# A helical minibinder against a Leptotrichiaceae ankyrin repeat protein

Target, an ankyrin repeat domain-containing protein: MKKIFLLFAIFSTFTFSRGYIEEYKRGLEREKTISRLFSAIKTKNNVYAEALLSPKANVNKASYNIPSEKEENKVELDVNVVDKKGFTPVLICAMYNNVDMLKEIIKKGANLEALHPILGKTLLVTAIFYGSNDVAKFLIENRKELINKGSNTDGWLPIEEAVLQENKDILLLLLRHGAIIRKKDKNGYDVYDLATRHGKGTMVKILRDYELGKLK

Starting minibinder, 93 residues: SKEIEKLVKIVANPKSTDKQKYEAFSTVADQDEEFIIQFILELMRALKTKKDYDAFIAAAKRLSKNYELQKLLVVVLEAMLDDADDAPDDDEN

A model of the two together, with the target as the first chain:
């Protein structure tokens, strides 16, 4: 693609300030650094991912082999960085089951209210949707405010996602931590109705057995 | 391959209704991983202008409200959004 070259030619010809060109270059380097961070999270290269988030005190360039050609081109990333698509580090952890990295960025003040930019799902619902069971378990056990928090687009709950994914272990864990079974949606339907409409008979039995005290 | 081309033509065509696109995506969602990958590659080739690309993204986001399509459409949309940095520019080289 030649957009960048064309922009440089235009700015150089029309007496645009050098600051515009430098700001554009820094924007490109920031997106590249975000891409490296997310790739590191996806592949569970957490040492490298942490290095991109905390370059001040605990990072030696040689120890994590970050390819930087010039010091003035370095970009420091906030733990709550948002890429151009709307994804954040916590969302990538939830999508790729990187519970170890999630724990580290929570310590750094990560915002757990970030929503999946395409689906509008909450962080916990996103983890369940992607089958990220280690992340889902950690969030359920340690962030009780997320248990009954619905999507902002349709109010979709963690228990509903677990039922549709037929994820028995996550469903039981949600129930033990206070997930509400009898919350009705805007049409008057609860999670039993959802499970029945989608043919999830095994999940109906689990929900019933739990309410009857037959499951721990 | 000819099945993939037919499905791509339906979803890439701005004049296709949401029902037609839903049915095409549903057919793709029932296929194996290799079919889905080839569908995405052919889709990227079919969306030659920014206008067609933007129209497709808007329609796919709208259809992703259908639970049955969410797993497919999140993969398609993520692939299309990743490719946006390499989308065709106004100059052809």
């Amino acid at each position: 693609m030649k957009k960048i070259f064309l922009l440089f030619a235009i700015f150089s010809t029309f007496t645009f300030s050098r600051g515009y060109i430098e700001e554009y270059k820094r924007g490109l380097e920031r997106e590249k650094t975000i891409s490296r961070l997310f790739s590191a999270i996806k592949t569970k290269n957490n040492v490298y991912a942490e290095a991109l988030l905390s370059p001040k005190a605990n990072v030696n360039k040689a120890s994590y082999n970050i390819p930087s050609e010039k010091e003035e081109n370095k970009v420091e990333l906030d733990v709550n960085v948002v890429d151009k698509k709307g994804f954040t580090p916590v969302l990538i952890c939830a999508m790729y089951n990187n519970v170890d990295m999630l724990k580290e960025i929570i310590k750094k003040g990560a915002n757990l209210e970030a929503l999946h930019p395409i689906l509008g799902k909450t962080l916990l619902v996103t983890a369940i949707f992607y089958g990220s069971n280690d992340v889902a378990k950690f969030l359920i056990e340690n962030r009780k405010e997320l248990i009954n928090k619905g999507s902002n687009t349709d109010g979709w709950l963690p228990i509903e996602e677990a039922v549709l994914q037929e994820n028995k272990d996550i469903l039981l864990l949600l129930l033990r931590h206070g997930a509400i079974i009898r919350k009705k949606d805007k049409n008057g339907y609860d999670v039993y109705d959802l499970a029945t409409r989608h043919g999830k008979g095994t999940m109906v039995k689990i929900l019933r057995d739990y309410e009857l005290g037959k499951l721990k | 391959s000819k099945e993939i081309e037919k499905l791509v033509k339906i979803v890439a065509n701005p004049k296709s209704t949401d029902k037609q696109k839903y049915e095409a995506f549903s057919t793709v969602a029932d296929q194996d991983e290799e079919f889905i990958i080839q569908f995405i590659l052919e889709l990227m080739r079919a969306l030659k202008t920014k206008k067609d690309y933007d129209a497709f993204i808007a329609a796919a986001k709208r259809l992703s409200k259908n639970y049955e399509l969410q797993k497919l459409l999140v993969v398609v949309l993520e692939a299309m959004l990743d490719d946006a940095d390499d989308a065709p520019d106004d100059d052809e080289n």

The site ran from the target's loop lysines K84 and K85, across a hydrophobic stretch around I118, L119 and F129, to W156 and the helical residues E161, L164 and Q165. The binder laid helix 5 along it.

Nothing was measured in a laboratory; structures and outcomes alike were computed. Each trial changed the best binder so far, the incumbent, which stayed in place unless outranked.

## The middle of helix 5

The first trial, L77->I, changed a leucine resting on target I118. In predicted binding, it was a large improvement and became the incumbent. Isoleucine kept the same partner while the binder shifted, so its branched shape may have seated the helix better.

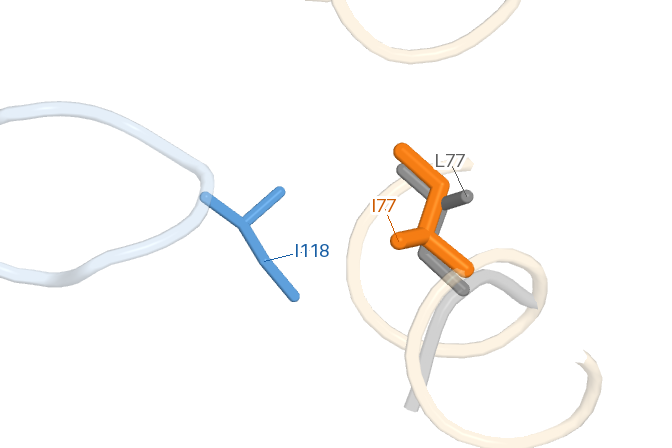
L77->I beside target I118, with the old side chain gray, the new one orange and target residues blue. Only one of the repeated predictions is pictured each time, with dashes for its possible hydrogen bonds; the text goes by what most predictions agree on, which may be fewer bonds.

E78->W replaced a glutamate that had initially hydrogen-bonded to target Y130 but now formed a salt bridge with target K85 and touched F87. Predicted binding moved downward. Tryptophan reached target F87 and M95 in an altered pose, its bulk apparently a poor exchange for the ion pair.

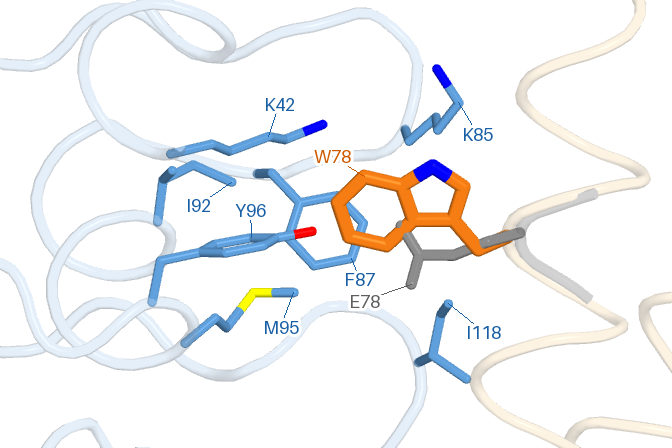
E78->W among target K85, F87, M95 and I118.

E78->Q removed the charge facing target K85 while preserving size. Binding was expected to decrease relative to the incumbent. Glutamine still touched target F87, but seemingly offered nothing to replace the salt bridge.

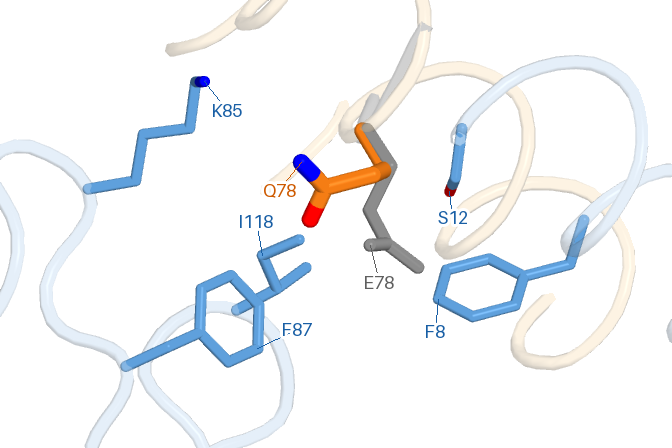
E78->Q near target K85, F87 and I118, with the old binder superimposed on the new pose.

## The start of helix 5 and its loop

K71->R changed a lysine that lay against target F129 and hydrogen-bonded to Q165. The variant was predicted to be less able to bind. Arginine kept both contacts and added a hydrogen bond to the F129 backbone, but the binder moved and its Y67 left target W156, which may have outweighed the addition.

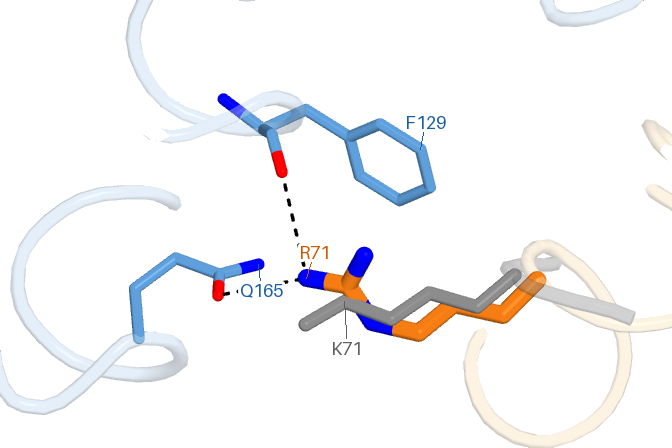
K71->R beside target F129 and Q165.

N66->Y altered a loop residue with no lasting target contact. The modelled interface strengthened, and the change was carried forward. Tyrosine found no steady partner either, although neighboring Y67 gained packing against target E161, suggesting an indirect effect.

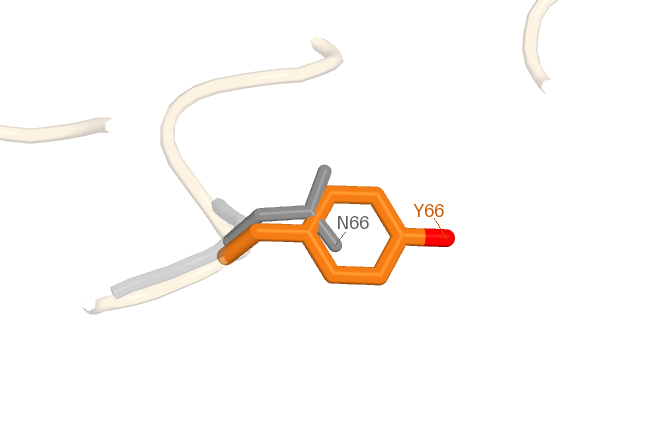
N66->Y, with no target residue near enough to draw.

Y67->L replaced a tyrosine that lay against target W156, E161 and L164 and hydrogen-bonded to E161 and Q165. For computed binding, this was a large step backward. Leucine retained only W156 and L164 in a shifted pose, implying that hydrophobic contact could not substitute for a ring bearing a hydroxyl.

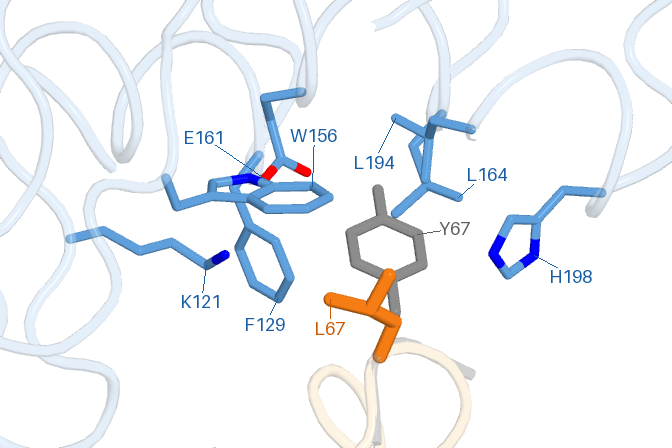
Y67->L among target W156, E161 and L164.

K71->F put an aromatic ring in place of the lysine contacting target F129 and Q165. The predicted direction was sharply downward. Phenylalanine only grazed F129 and could not hydrogen-bond to Q165, while binder E78 lost its salt bridge as the pose moved. A slender chain with a polar tip appeared to fit better.

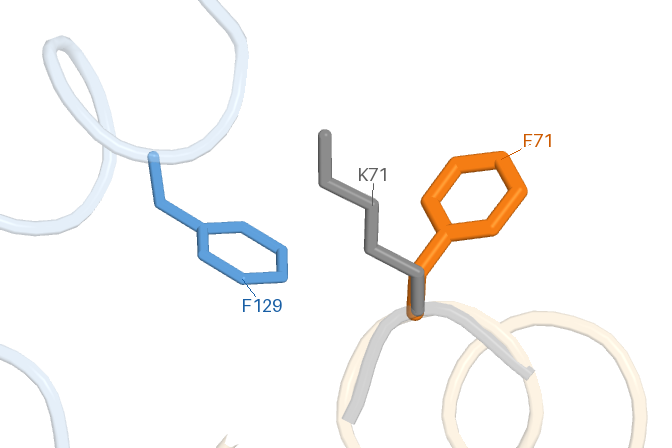
K71->F beside target F129, with the old binder superimposed on the new pose.

## Around target I118

I77->Y enlarged the residue resting on target I118. Binding was expected to fall below the incumbent's. Tyrosine reached target K85, F87, P117 and I118 and hydrogen-bonded to the K85 backbone, while binder K61 and S64 gained contacts. However, binder Y67 lost packing on target W156 and E161, and binder E78 lost its salt bridge. The ring probably displaced the helix from more valuable interactions.

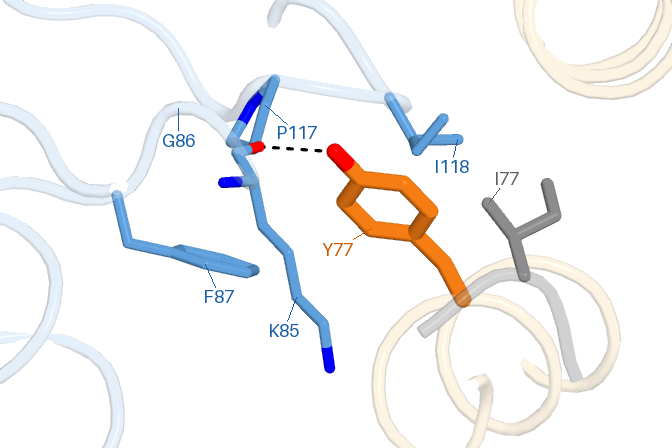
I77->Y among target K85, F87, P117 and I118.

S64->L and D83->A came together: the helix 4 serine brushed target I118 and L119, and the helix 5 aspartate had no steady partner. The variant was predicted to bind better and became the incumbent. As the pose adjusted, binder L64 and V74 settled against target I118, and binder E78 against target K85; A83 stayed clear of the target. Fuller burial of I118 was a plausible cause, but neither change was tested alone.

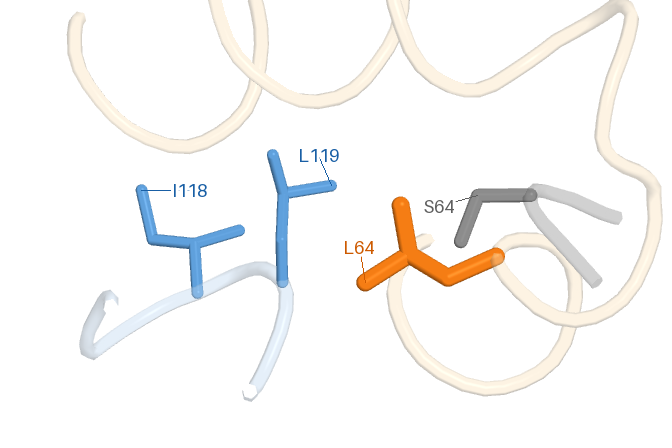
S64->L beside target I118 and L119.

E78->I replaced the glutamate touching target F87 and ion-paired with K85. The modelled interface remained about as strong, and the incumbent stayed. Isoleucine lay against target F87 and I118, so compact hydrophobic packing may have repaid the lost salt bridge as tryptophan and glutamine had not.

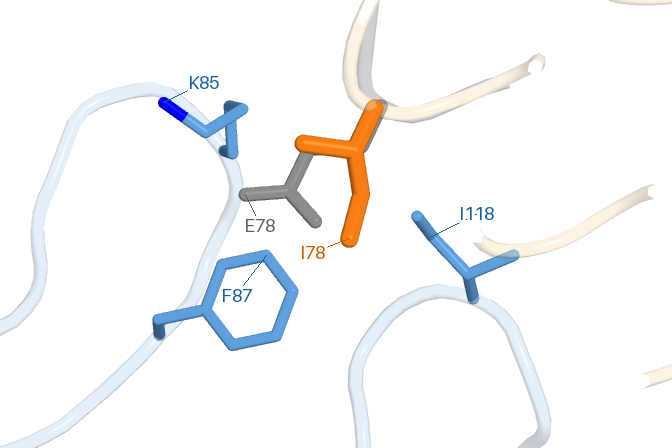
E78->I among target K85, F87 and I118.

## The ends and flanks of helix 5

D85->Y changed the aspartate paired with target K84. In predicted binding it was neither a gain nor a loss. Tyrosine leaned on K84 in a shifted pose, apparently trading charge attraction for packing of similar worth.

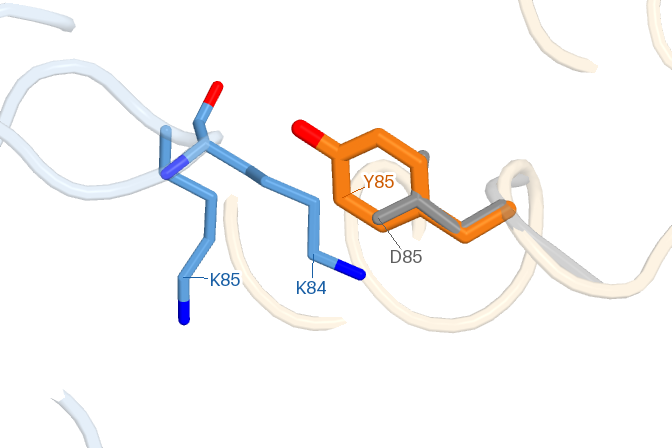
D85->Y beside target K84 and K85.

Q70->T was combined with D85->E. The glutamine had touched target L119 and F129 and hydrogen-bonded to K121, while the aspartate paired with target K84. Computed binding dropped steeply. Threonine kept only F129, and glutamate scarcely reached K84. Binder Y67 lost target W156 and E161 and met H198 instead. Threonine may have been too short to hold the pose, though the two effects could not be separated.

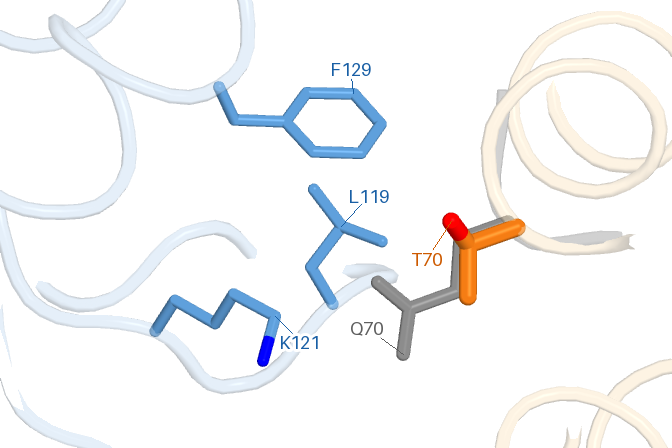
Q70->T among target L119, K121 and F129.

E92->D shortened a tail residue with no persistent target contact. Binding was expected to stay level with the incumbent. Aspartate was equally unengaged, consistent with a position outside the interface.

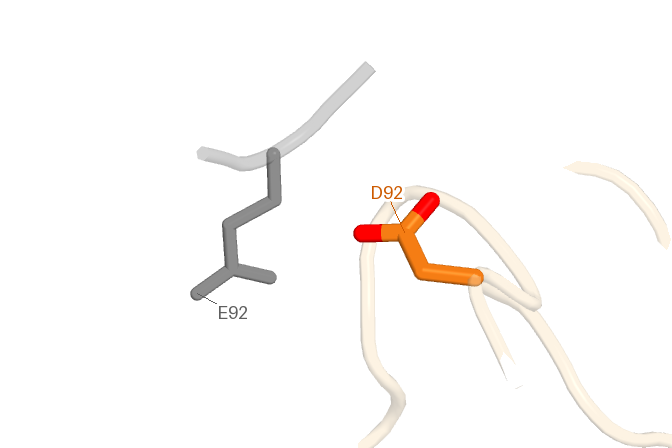
E92->D, with the old binder superimposed on the new pose and no target residue near enough to draw.

L64->F and L81->F enlarged two leucines touching target I118, the latter also touching K85. The variant was predicted to be far less able to bind. It could not be placed reliably on the target, so its contacts were unknown. Crowding was possible, but neither ring could be singled out.

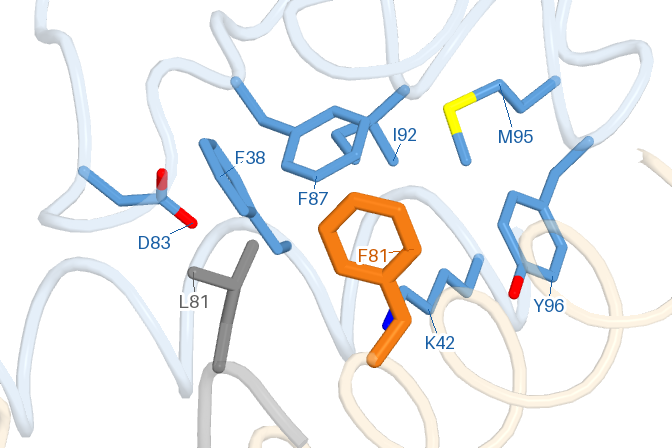
L81->F, with the variant superimposed on the earlier pose and target F87, I92, M95 and Y96 drawn.

Y67->D and D82->Q changed the tyrosine held by target W156, E161, L164 and Q165, and an aspartate salt-bridged to target K85. The modelled interface weakened greatly. Binder D67 kept L164 and hydrogen-bonded to target H198, while Q82 made only a hydrogen bond to K85. Losing the ring, bringing an acid near E161 and removing the ion pair could each have contributed.

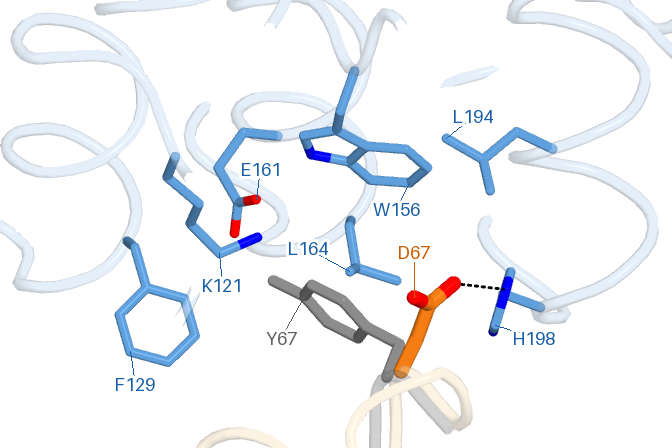
Y67->D among target W156, E161, L164 and H198.

## Hydrophobic residues at and away from the interface

I77->A trimmed the isoleucine on target I118. In predicted binding, this was a major retreat from the incumbent. Alanine still touched I118, but the pose changed: binder Y67 left target W156, and binder Q70 left target L119 and K121. Position 77 thus seemed to act as a spacer that aligned distant contacts.

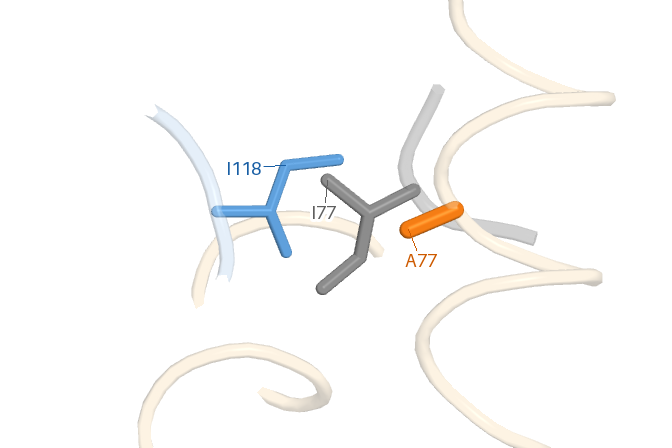
I77->A beside target I118.

M44->A shortened a helix 3 residue lacking any stable target contact. Predicted binding moved in neither direction. Although the pose shifted, alanine also had no steady partner, which probably explained the indifference.

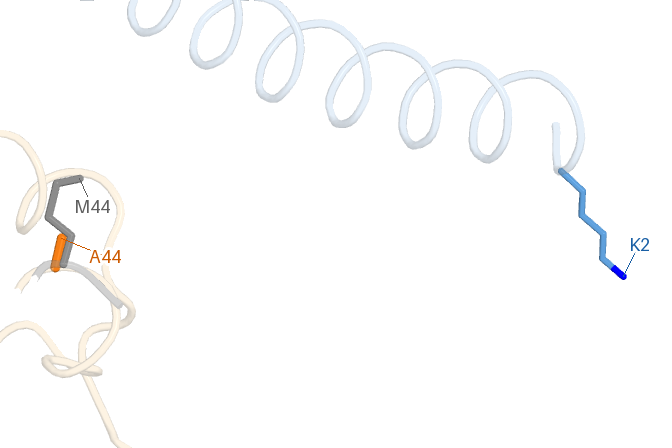
M44->A with target K2.

V74->A and V75->A trimmed adjacent valines, the first against target I118 and L119, the second without a regular partner. Binding was expected to hold about level, and the incumbent remained. In the shifted pose A74 kept only L119, and binder K71 lost its hydrogen bond to target Q165. The contacts did not explain why these losses were tolerated.

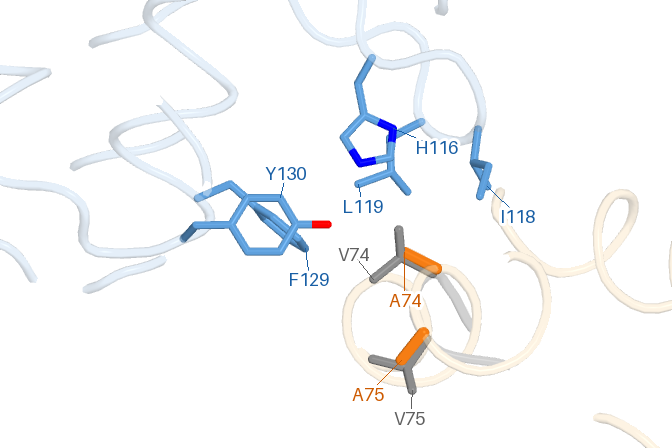
V74->A and V75->A near target I118, L119, F129 and Y130.

## The whole interface

The best design carried S64->L, N66->Y, L77->I and D83->A. Its predicted binding ranked far above the start's, with a confidently modelled interface.

Its sequence: SKEIEKLVKIVANPKSTDKQKYEAFSTVADQDEEFIIQFILELMRALKTKKDYDAFIAAAKRLLKYYELQKLLVVVIEAMLDAADDAPDDDEN

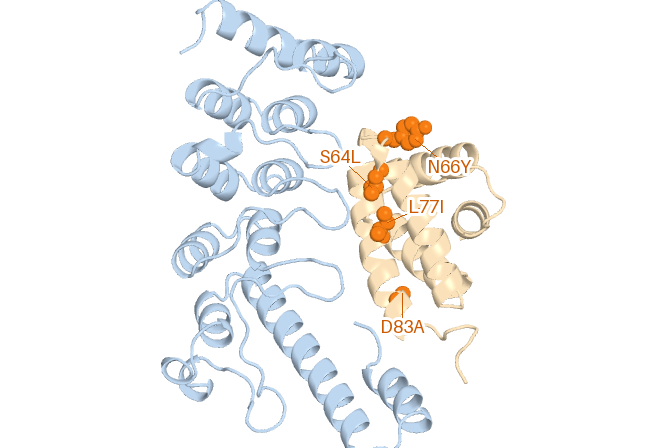
The final complex, with the target pale blue, the binder pale orange and side chains differing from the start as orange spheres.

The predictions favored a helix secured at one end by tyrosine at binder position 67, combining ring packing with hydrogen bonds to target E161 and Q165. Lysine was preferred to arginine or phenylalanine at 71, and a paired change supported keeping glutamine at 70. Around target I118 they favored medium-sized aliphatic residues, especially isoleucine at 77, accompanied by leucines at 64 and 81. Tyrosine at 66 appeared to help indirectly.

Toward the target's lysines, the best design kept acids at 78, 82 and 85, although isoleucine at 78 or tyrosine at 85 served about equally. The predictions disfavored removing the ring at 67, alanine or tyrosine at 77, glutamine or tryptophan at 78, and paired phenylalanines at 64 and 81. Extra local contacts brought no predicted benefit when binder Y67 was drawn away from target W156.